Engineer: The target is a bacterial blue (type 1) copper domain-containing protein: MASLTSIRGREVETKGSIPVKADKNEIAIADFSFSPKMFTVSPGATVTWINDDKVPHVISSADNQFQKSTLLQPEQSFSNTFAPGGTYSYFCSIHPRMTGKIIVK

The starting nanobody, numbered sequentially along its chain, is: QVKLEESGGGLVQAGGSLRLSCAASGSSISGYAVGWFRQAPGKEREFVADISPDGNEKYYADSVKGRFTIYRDNYKNTVYLQMNSLKPEDTAVYYCNAFLLETLSDYWGQGTQVTVSS

The predicted pose of the binder on its target:
């Protein structure tokens, strides 16, 4: 079941419409959290955040290692490609307690 | 654009107190949400506390709740972090972040070192 809302363009009710690990390199924004909070990818991978919350969020690099997203309304997504190896910490500037990191190795 | 400067860090014994300041210049801080983060050597930067633009909503990391208090004084264009009952685990560089939703702009200070010895 699961919801692949922004990638598949579906306007399905969020709850119960999961995931589905059909698409790799996705991070869900739900319940004021990033899932998974720590995400490991290979160099050159593209990571996509999908806002499954009912309020806006923004993805901000904690140390200017990648460009801040636009304001992500519900069901919108943001993608970034990570090439150099390392750890990329980020947070939601609207809700700074929401933190996560991308590990590129 | 706003510029932020943290101050008030230093060396203190466990159980002691410090008050950090995040002084803004270049424009008023009053429309900004402000947060404190910290980073110990070898660790990722972690959230400590934040305060809404009007000062009415505050959040704290569980590790500091009950010991730290964030507050703002818009007359002095400054946000403070009062840190009581300090523990060696609180040792880190502390950074403030100011965010303005209307422009999606984040500003960071350069950080201030807090060292808590046992």

Analyst: Every structure and change in binding here is computed by a model, not measured.

Engineer: The nanobody's Tyr59, in CDR2, rests against target Arg97. What does mutating tyrosine 59 to arginine do?

Analyst: Predicted affinity decreases sharply, and the mutant has no reliable placement on the target. Facing Arg97 with another positive charge probably causes repulsion.

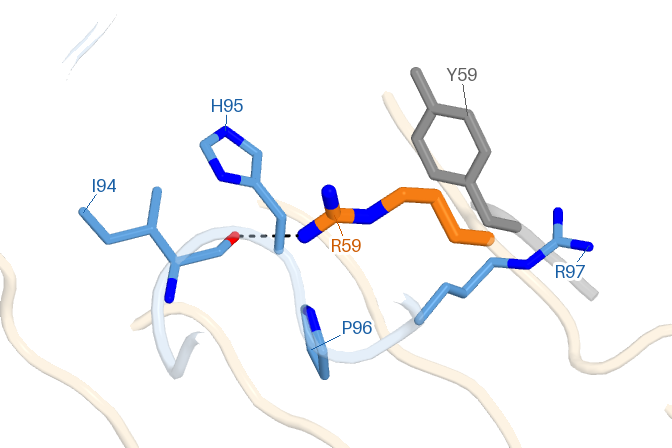
Tyrosine 59 to arginine near target Pro96 and Arg97, with the old side chain gray, the new one orange and target residues blue. Dashes in these pictures mark polar contacts in a single prediction; the text counts only contacts that most of the models share.

Engineer: In CDR3, Asp106 forms a salt bridge with target Lys68 and a hydrogen bond with Ser93. What about aspartate 106 to tyrosine?

Analyst: The predicted effect is strongly negative, leaving the binding geometry uncertain. A bulky neutral ring cannot replace the charge pairing.

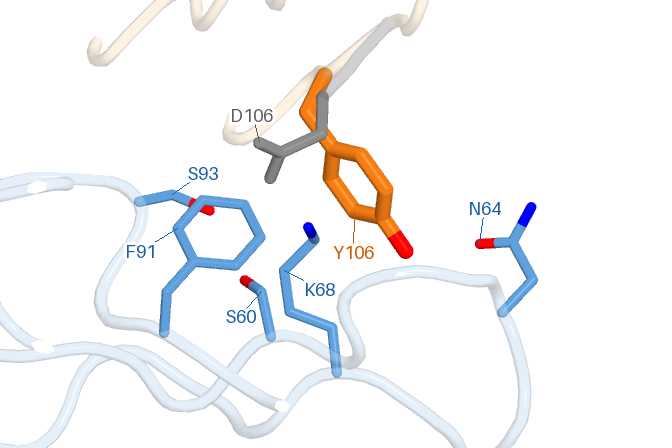
Aspartate 106 to tyrosine, overlaid on the parent's pose, near target Lys68 and Ser93.

Engineer: Leu101, also in CDR3, touches target Ile94. How does leucine 101 to valine fare?

Analyst: The modelled interface improves, so this becomes the parent sequence. Valine reaches both Leu71 and Ile94. Elsewhere, nanobody Asp50 gains a hydrogen bond to the target's Arg97 backbone, Glu44 meets target Thr87 and Asn97 meets target Phe91, while Arg45 loses its bond to target Ala62. The shorter side chain may let the surfaces settle together differently.

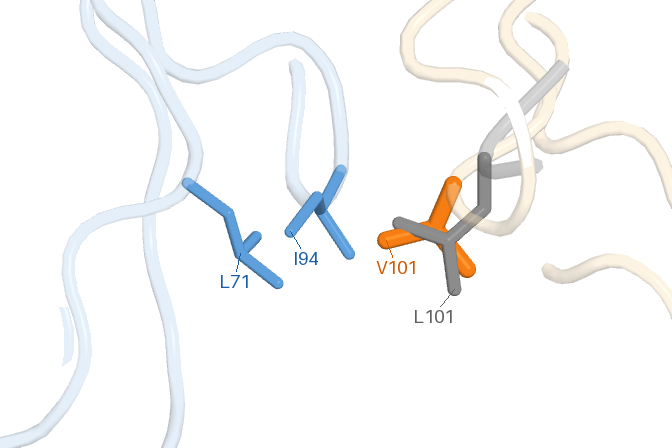
Leucine 101 to valine beside target Leu71 and Ile94.

Engineer: Glu57 in CDR2 has no consistent contact with the target. And glutamate 57 to alanine?

Analyst: It is a far poorer predicted binder, with no dependable docking. Direct contacts don't explain this.

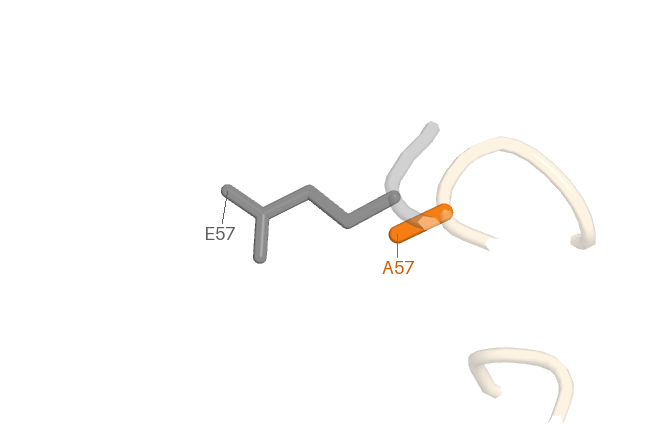
Glutamate 57 to alanine, with no target residue close enough to draw.

Engineer: Asp50 in CDR2 lies against target Pro96 and bonds to the Arg97 backbone. What happens with aspartate 50 to arginine?

Analyst: The modelled interface deteriorates badly, and the model cannot settle on an arrangement. Arginine likely sacrifices that hydrogen bond and brings bulk and positive charge toward Arg97.

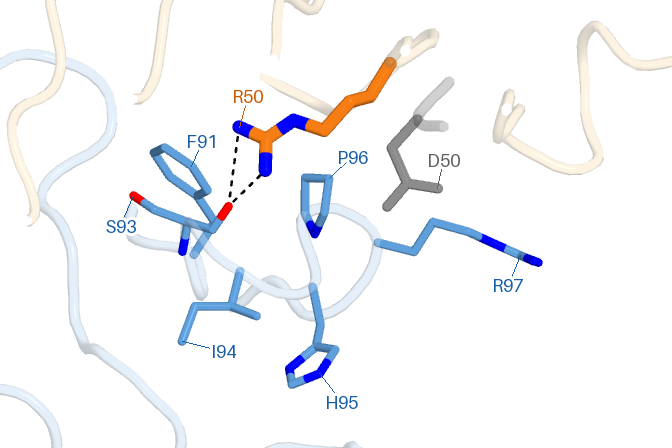
Aspartate 50 to arginine near target Pro96 and Arg97.

Engineer: Suppose the ring lying against target Arg97 is removed, with tyrosine 59 to alanine?

Analyst: That is predicted to destabilize the complex greatly, and its structure becomes doubtful. A methyl group is probably too short to support Arg97.

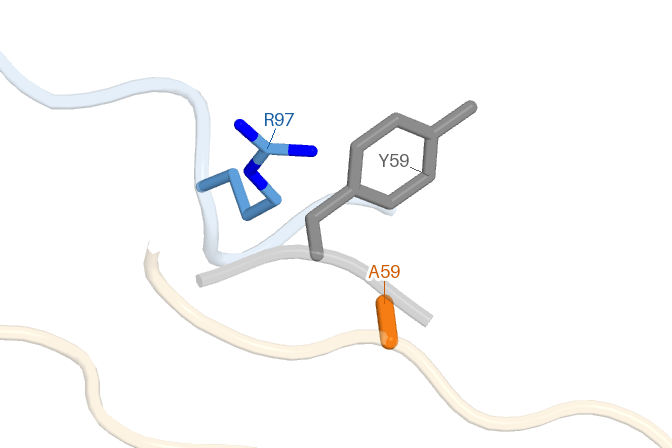
Tyrosine 59 to alanine beside target Arg97.

Engineer: And tyrosine 59 to aspartate, facing the same arginine?

Analyst: Predicted affinity is essentially unchanged, so the parent sequence stays. Asp59 keeps the contact and adds a salt bridge to Arg97, which also engages nanobody Asp62 and the Tyr60 backbone. However, the Asp50 hydrogen bond disappears, as do the contacts of nanobody Phe37 with Pro96 and Asn97 with Phe91. Gains and losses seem to cancel.

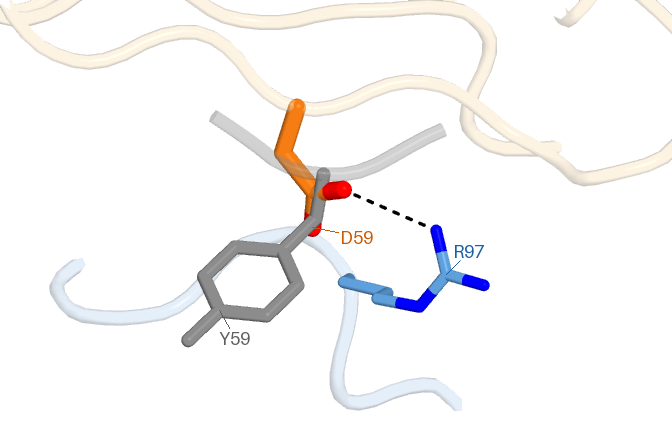
Tyrosine 59 to aspartate beside target Arg97.

Engineer: In the current parent sequence, Asp106 touches and pairs with target Lys68 but lacks the Ser93 bond. What about aspartate 106 to glutamate?

Analyst: Predicted affinity increases, and the mutation is carried forward. Glu106 keeps the salt bridge and recovers the hydrogen bond to Ser93, although nanobody Leu104 loses its backbone bond to Lys68 and its contact with Thr70. The extra methylene plausibly lets one carboxylate reach both partners.

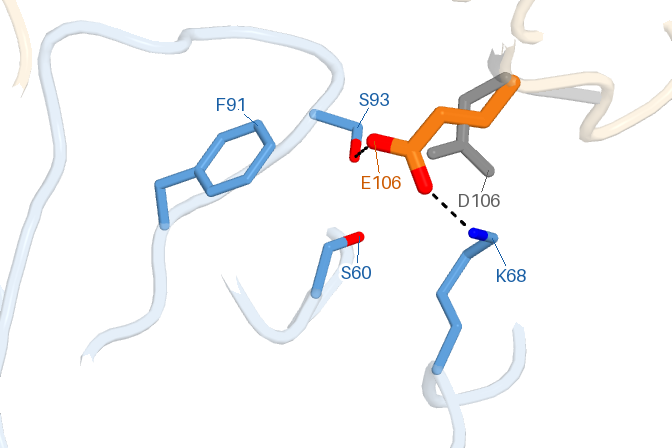
Aspartate 106 to glutamate near target Lys68 and Ser93.

Engineer: Back at the ring against target Arg97, what does tyrosine 59 to lysine do?

Analyst: The predicted effect is severely negative, with no trustworthy binding mode. As with arginine, repulsion between like charges is the likely cause.

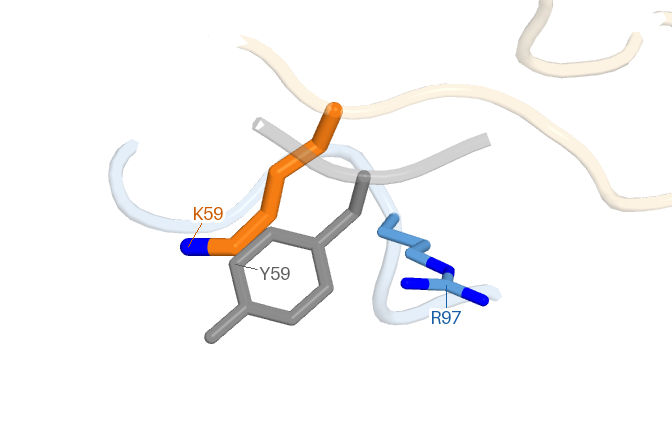
Tyrosine 59 to lysine beside target Arg97.

Engineer: Glu106 now holds target Lys68 and Ser93. How does glutamate 106 to leucine compare?

Analyst: This mutant is a much poorer predicted binder, and its position is unresolved. Leucine can form neither the salt bridge nor the hydrogen bond, which probably accounts for the drop.

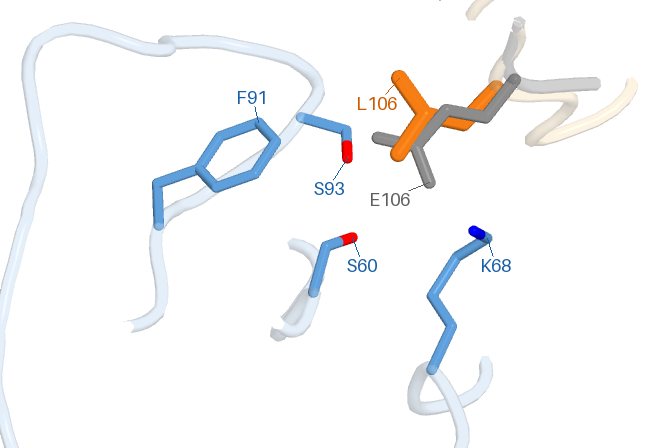
Glutamate 106 to leucine, overlaid on the parent's pose, near target Lys68 and Ser93.

Engineer: Phe99 in CDR3 nestles against target Val58, Ser93 and Ile94. What comes of phenylalanine 99 to leucine?

Analyst: Predicted affinity decreases steeply, and the docking is unreliable. Leucine is hydrophobic too, but may not cover the patch as the broad ring does.

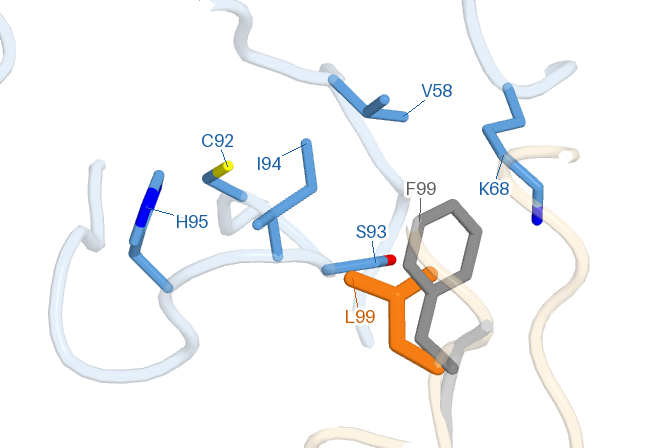
Phenylalanine 99 to leucine, overlaid on the parent's pose, near target Val58, Ser93 and Ile94.

Engineer: What about glutamate 106 to histidine, at the link to target Lys68 and Ser93?

Analyst: The modelled interface deteriorates substantially. His106 gives up both partners and leans on target Phe91, while nanobody Glu44 gains a hydrogen bond to Ser89. These contacts apparently cannot make up for the lost pairing.

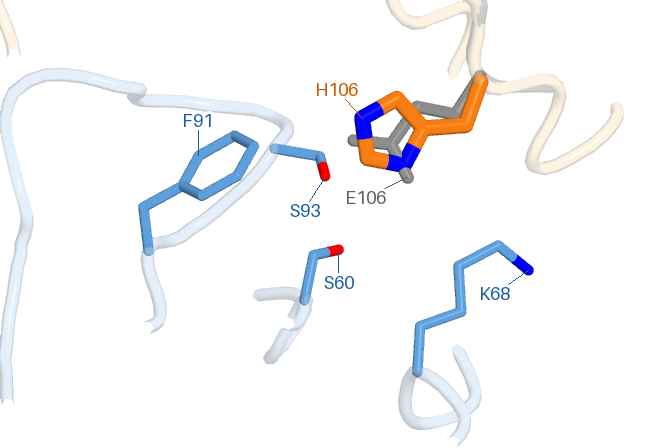
Glutamate 106 to histidine near target Lys68, Phe91 and Ser93.

Engineer: Asp50 still meets target Pro96 and the Arg97 backbone. How does aspartate 50 to glutamine fare?

Analyst: It is predicted to destabilize the complex heavily, with no convincing fit. Glutamine can hydrogen-bond, so its extra length or missing charge may be the problem.

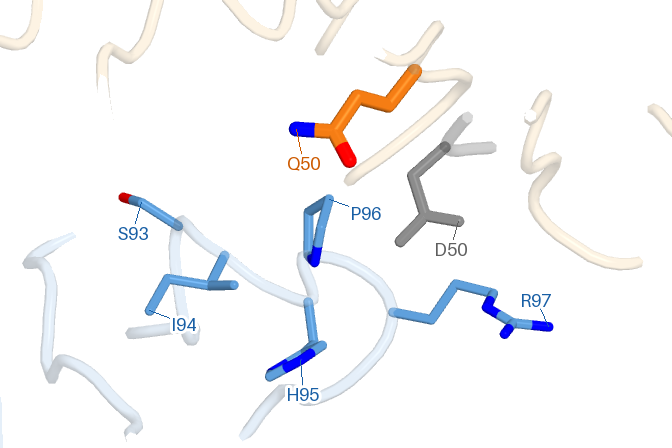
Aspartate 50 to glutamine near target Pro96 and Arg97.

Engineer: And aspartate 50 to tyrosine, against those same residues?

Analyst: The predicted effect is very negative, and the orientation is again in doubt. All three replacements are larger and lack the negative charge, so crowding and electrostatics cannot be separated.

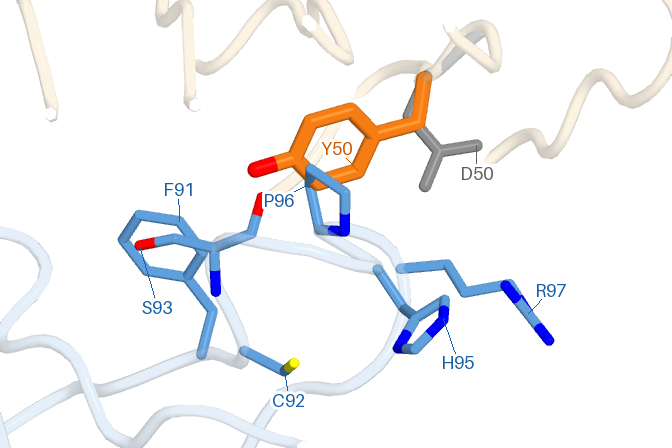
Aspartate 50 to tyrosine, overlaid on the parent's pose, near target Pro96 and Arg97.

Engineer: What does glutamate 106 to asparagine do at the contact with target Lys68 and Ser93?

Analyst: Predicted affinity decreases greatly, and no clear bound arrangement emerges. Similarly sized aspartate supported the modelled complex here, which points to charge as the missing ingredient.

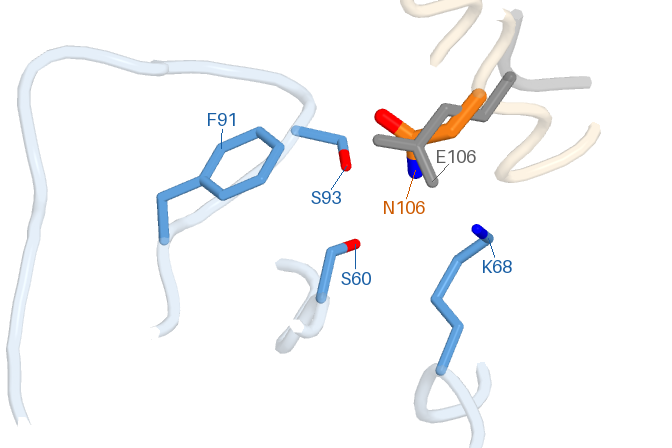
Glutamate 106 to asparagine, overlaid on the parent's pose, near target Lys68 and Ser93.

Engineer: On the patch of target Val58, Ser93 and Ile94, what about phenylalanine 99 to valine?

Analyst: The result is a far poorer predicted binder that cannot be placed with certainty. Like leucine, valine probably leaves too much of the ring's space empty.

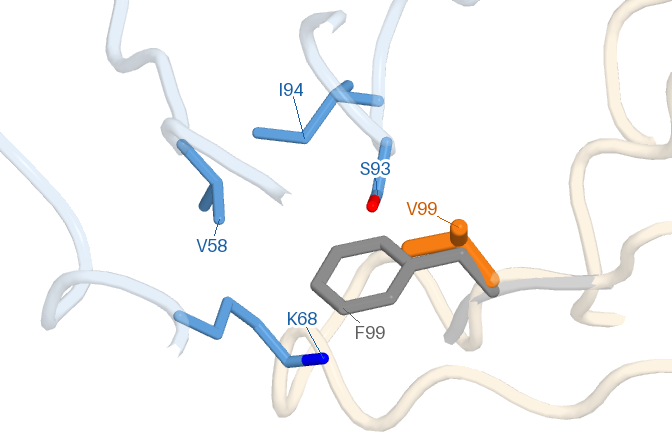
Phenylalanine 99 to valine, overlaid on the parent's pose, near target Val58, Ser93 and Ile94.

Engineer: Leu104 in CDR3 touches target Leu71. What happens with leucine 104 to tyrosine?

Analyst: The modelled interface deteriorates markedly. Tyr104 keeps Leu71, adds Thr70 and bonds through its backbone to Lys68, while nanobody Phe47 loses target Thr99. The contacts don't readily explain so large a drop.

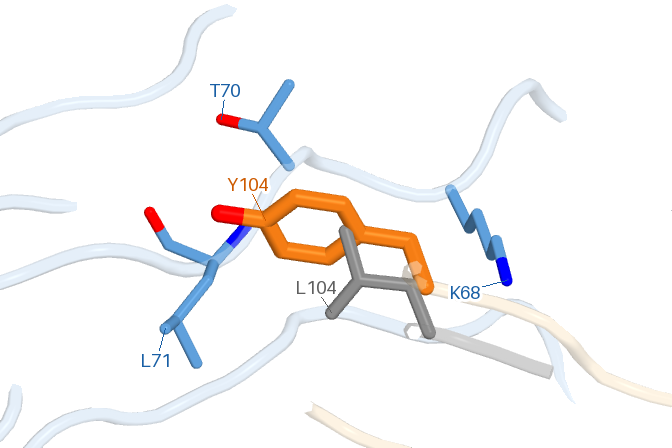
Leucine 104 to tyrosine beside target Lys68, Thr70 and Leu71.

Engineer: Ala33 in CDR1 only grazes target Ser93 and Ile94. What about alanine 33 to threonine?

Analyst: That is predicted to stabilize the complex, and the mutation is kept. Thr33 sits against target Pro96, so the slightly larger side chain probably fills a gap beside the proline ring.

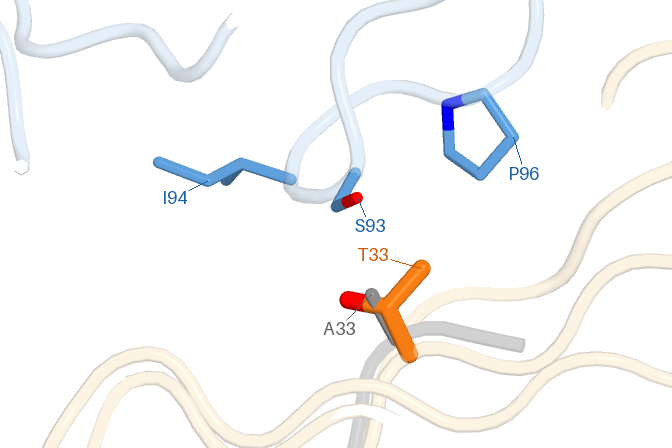
Alanine 33 to threonine near target Ser93, Ile94 and Pro96.

Engineer: Which design comes out best overall?

Analyst: The one combining leucine 101 to valine, aspartate 106 to glutamate and alanine 33 to threonine. It is a far better predicted binder than the start, with a confidently modelled interface: QVKLEESGGGLVQAGGSLRLSCAASGSSISGYTVGWFRQAPGKEREFVADISPDGNEKYYADSVKGRFTIYRDNYKNTVYLQMNSLKPEDTAVYYCNAFLVETLSEYWGQGTQVTVSS

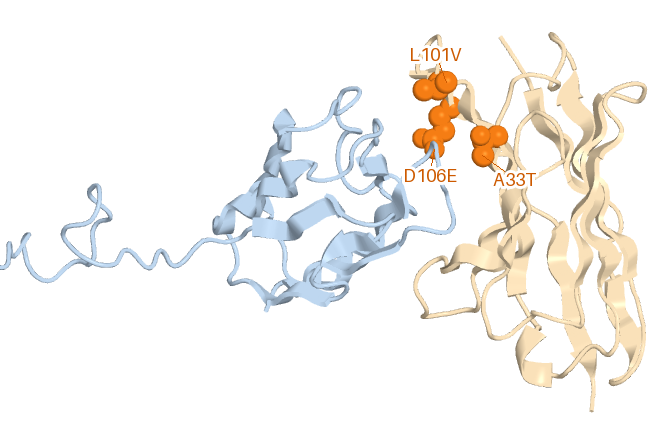
The final complex, with the target pale blue, the nanobody pale orange and the changed side chains as orange spheres.

Engineer: What does this target want from a binder?

Analyst: The predictions favor close packing around the target loop from Ser93 to Arg97, supported by well-placed acids. On the nanobody, that means an aromatic ring at 99, compact valine at 101 against target Ile94, and threonine at 33 against Pro96. Position 106 needs an acid, preferably glutamate, for Lys68 and Ser93. Position 50 favors aspartate for the Arg97 backbone, while 59 accepts tyrosine or aspartate against that residue.

The nanobody's framework contributes too, though these positions are untested. Phe37, Phe47 and Trp108 together cover target Phe91, Pro96, Arg97 and Thr99, while Glu44 pairs with target Lys101 and Arg45 with target Asp63.

The predictions argue against positive charges near target Arg97, alanine at nanobody positions 57 or 59, larger residues at 50, smaller aliphatic ones at 99, uncharged ones at 106, and tyrosine at 104.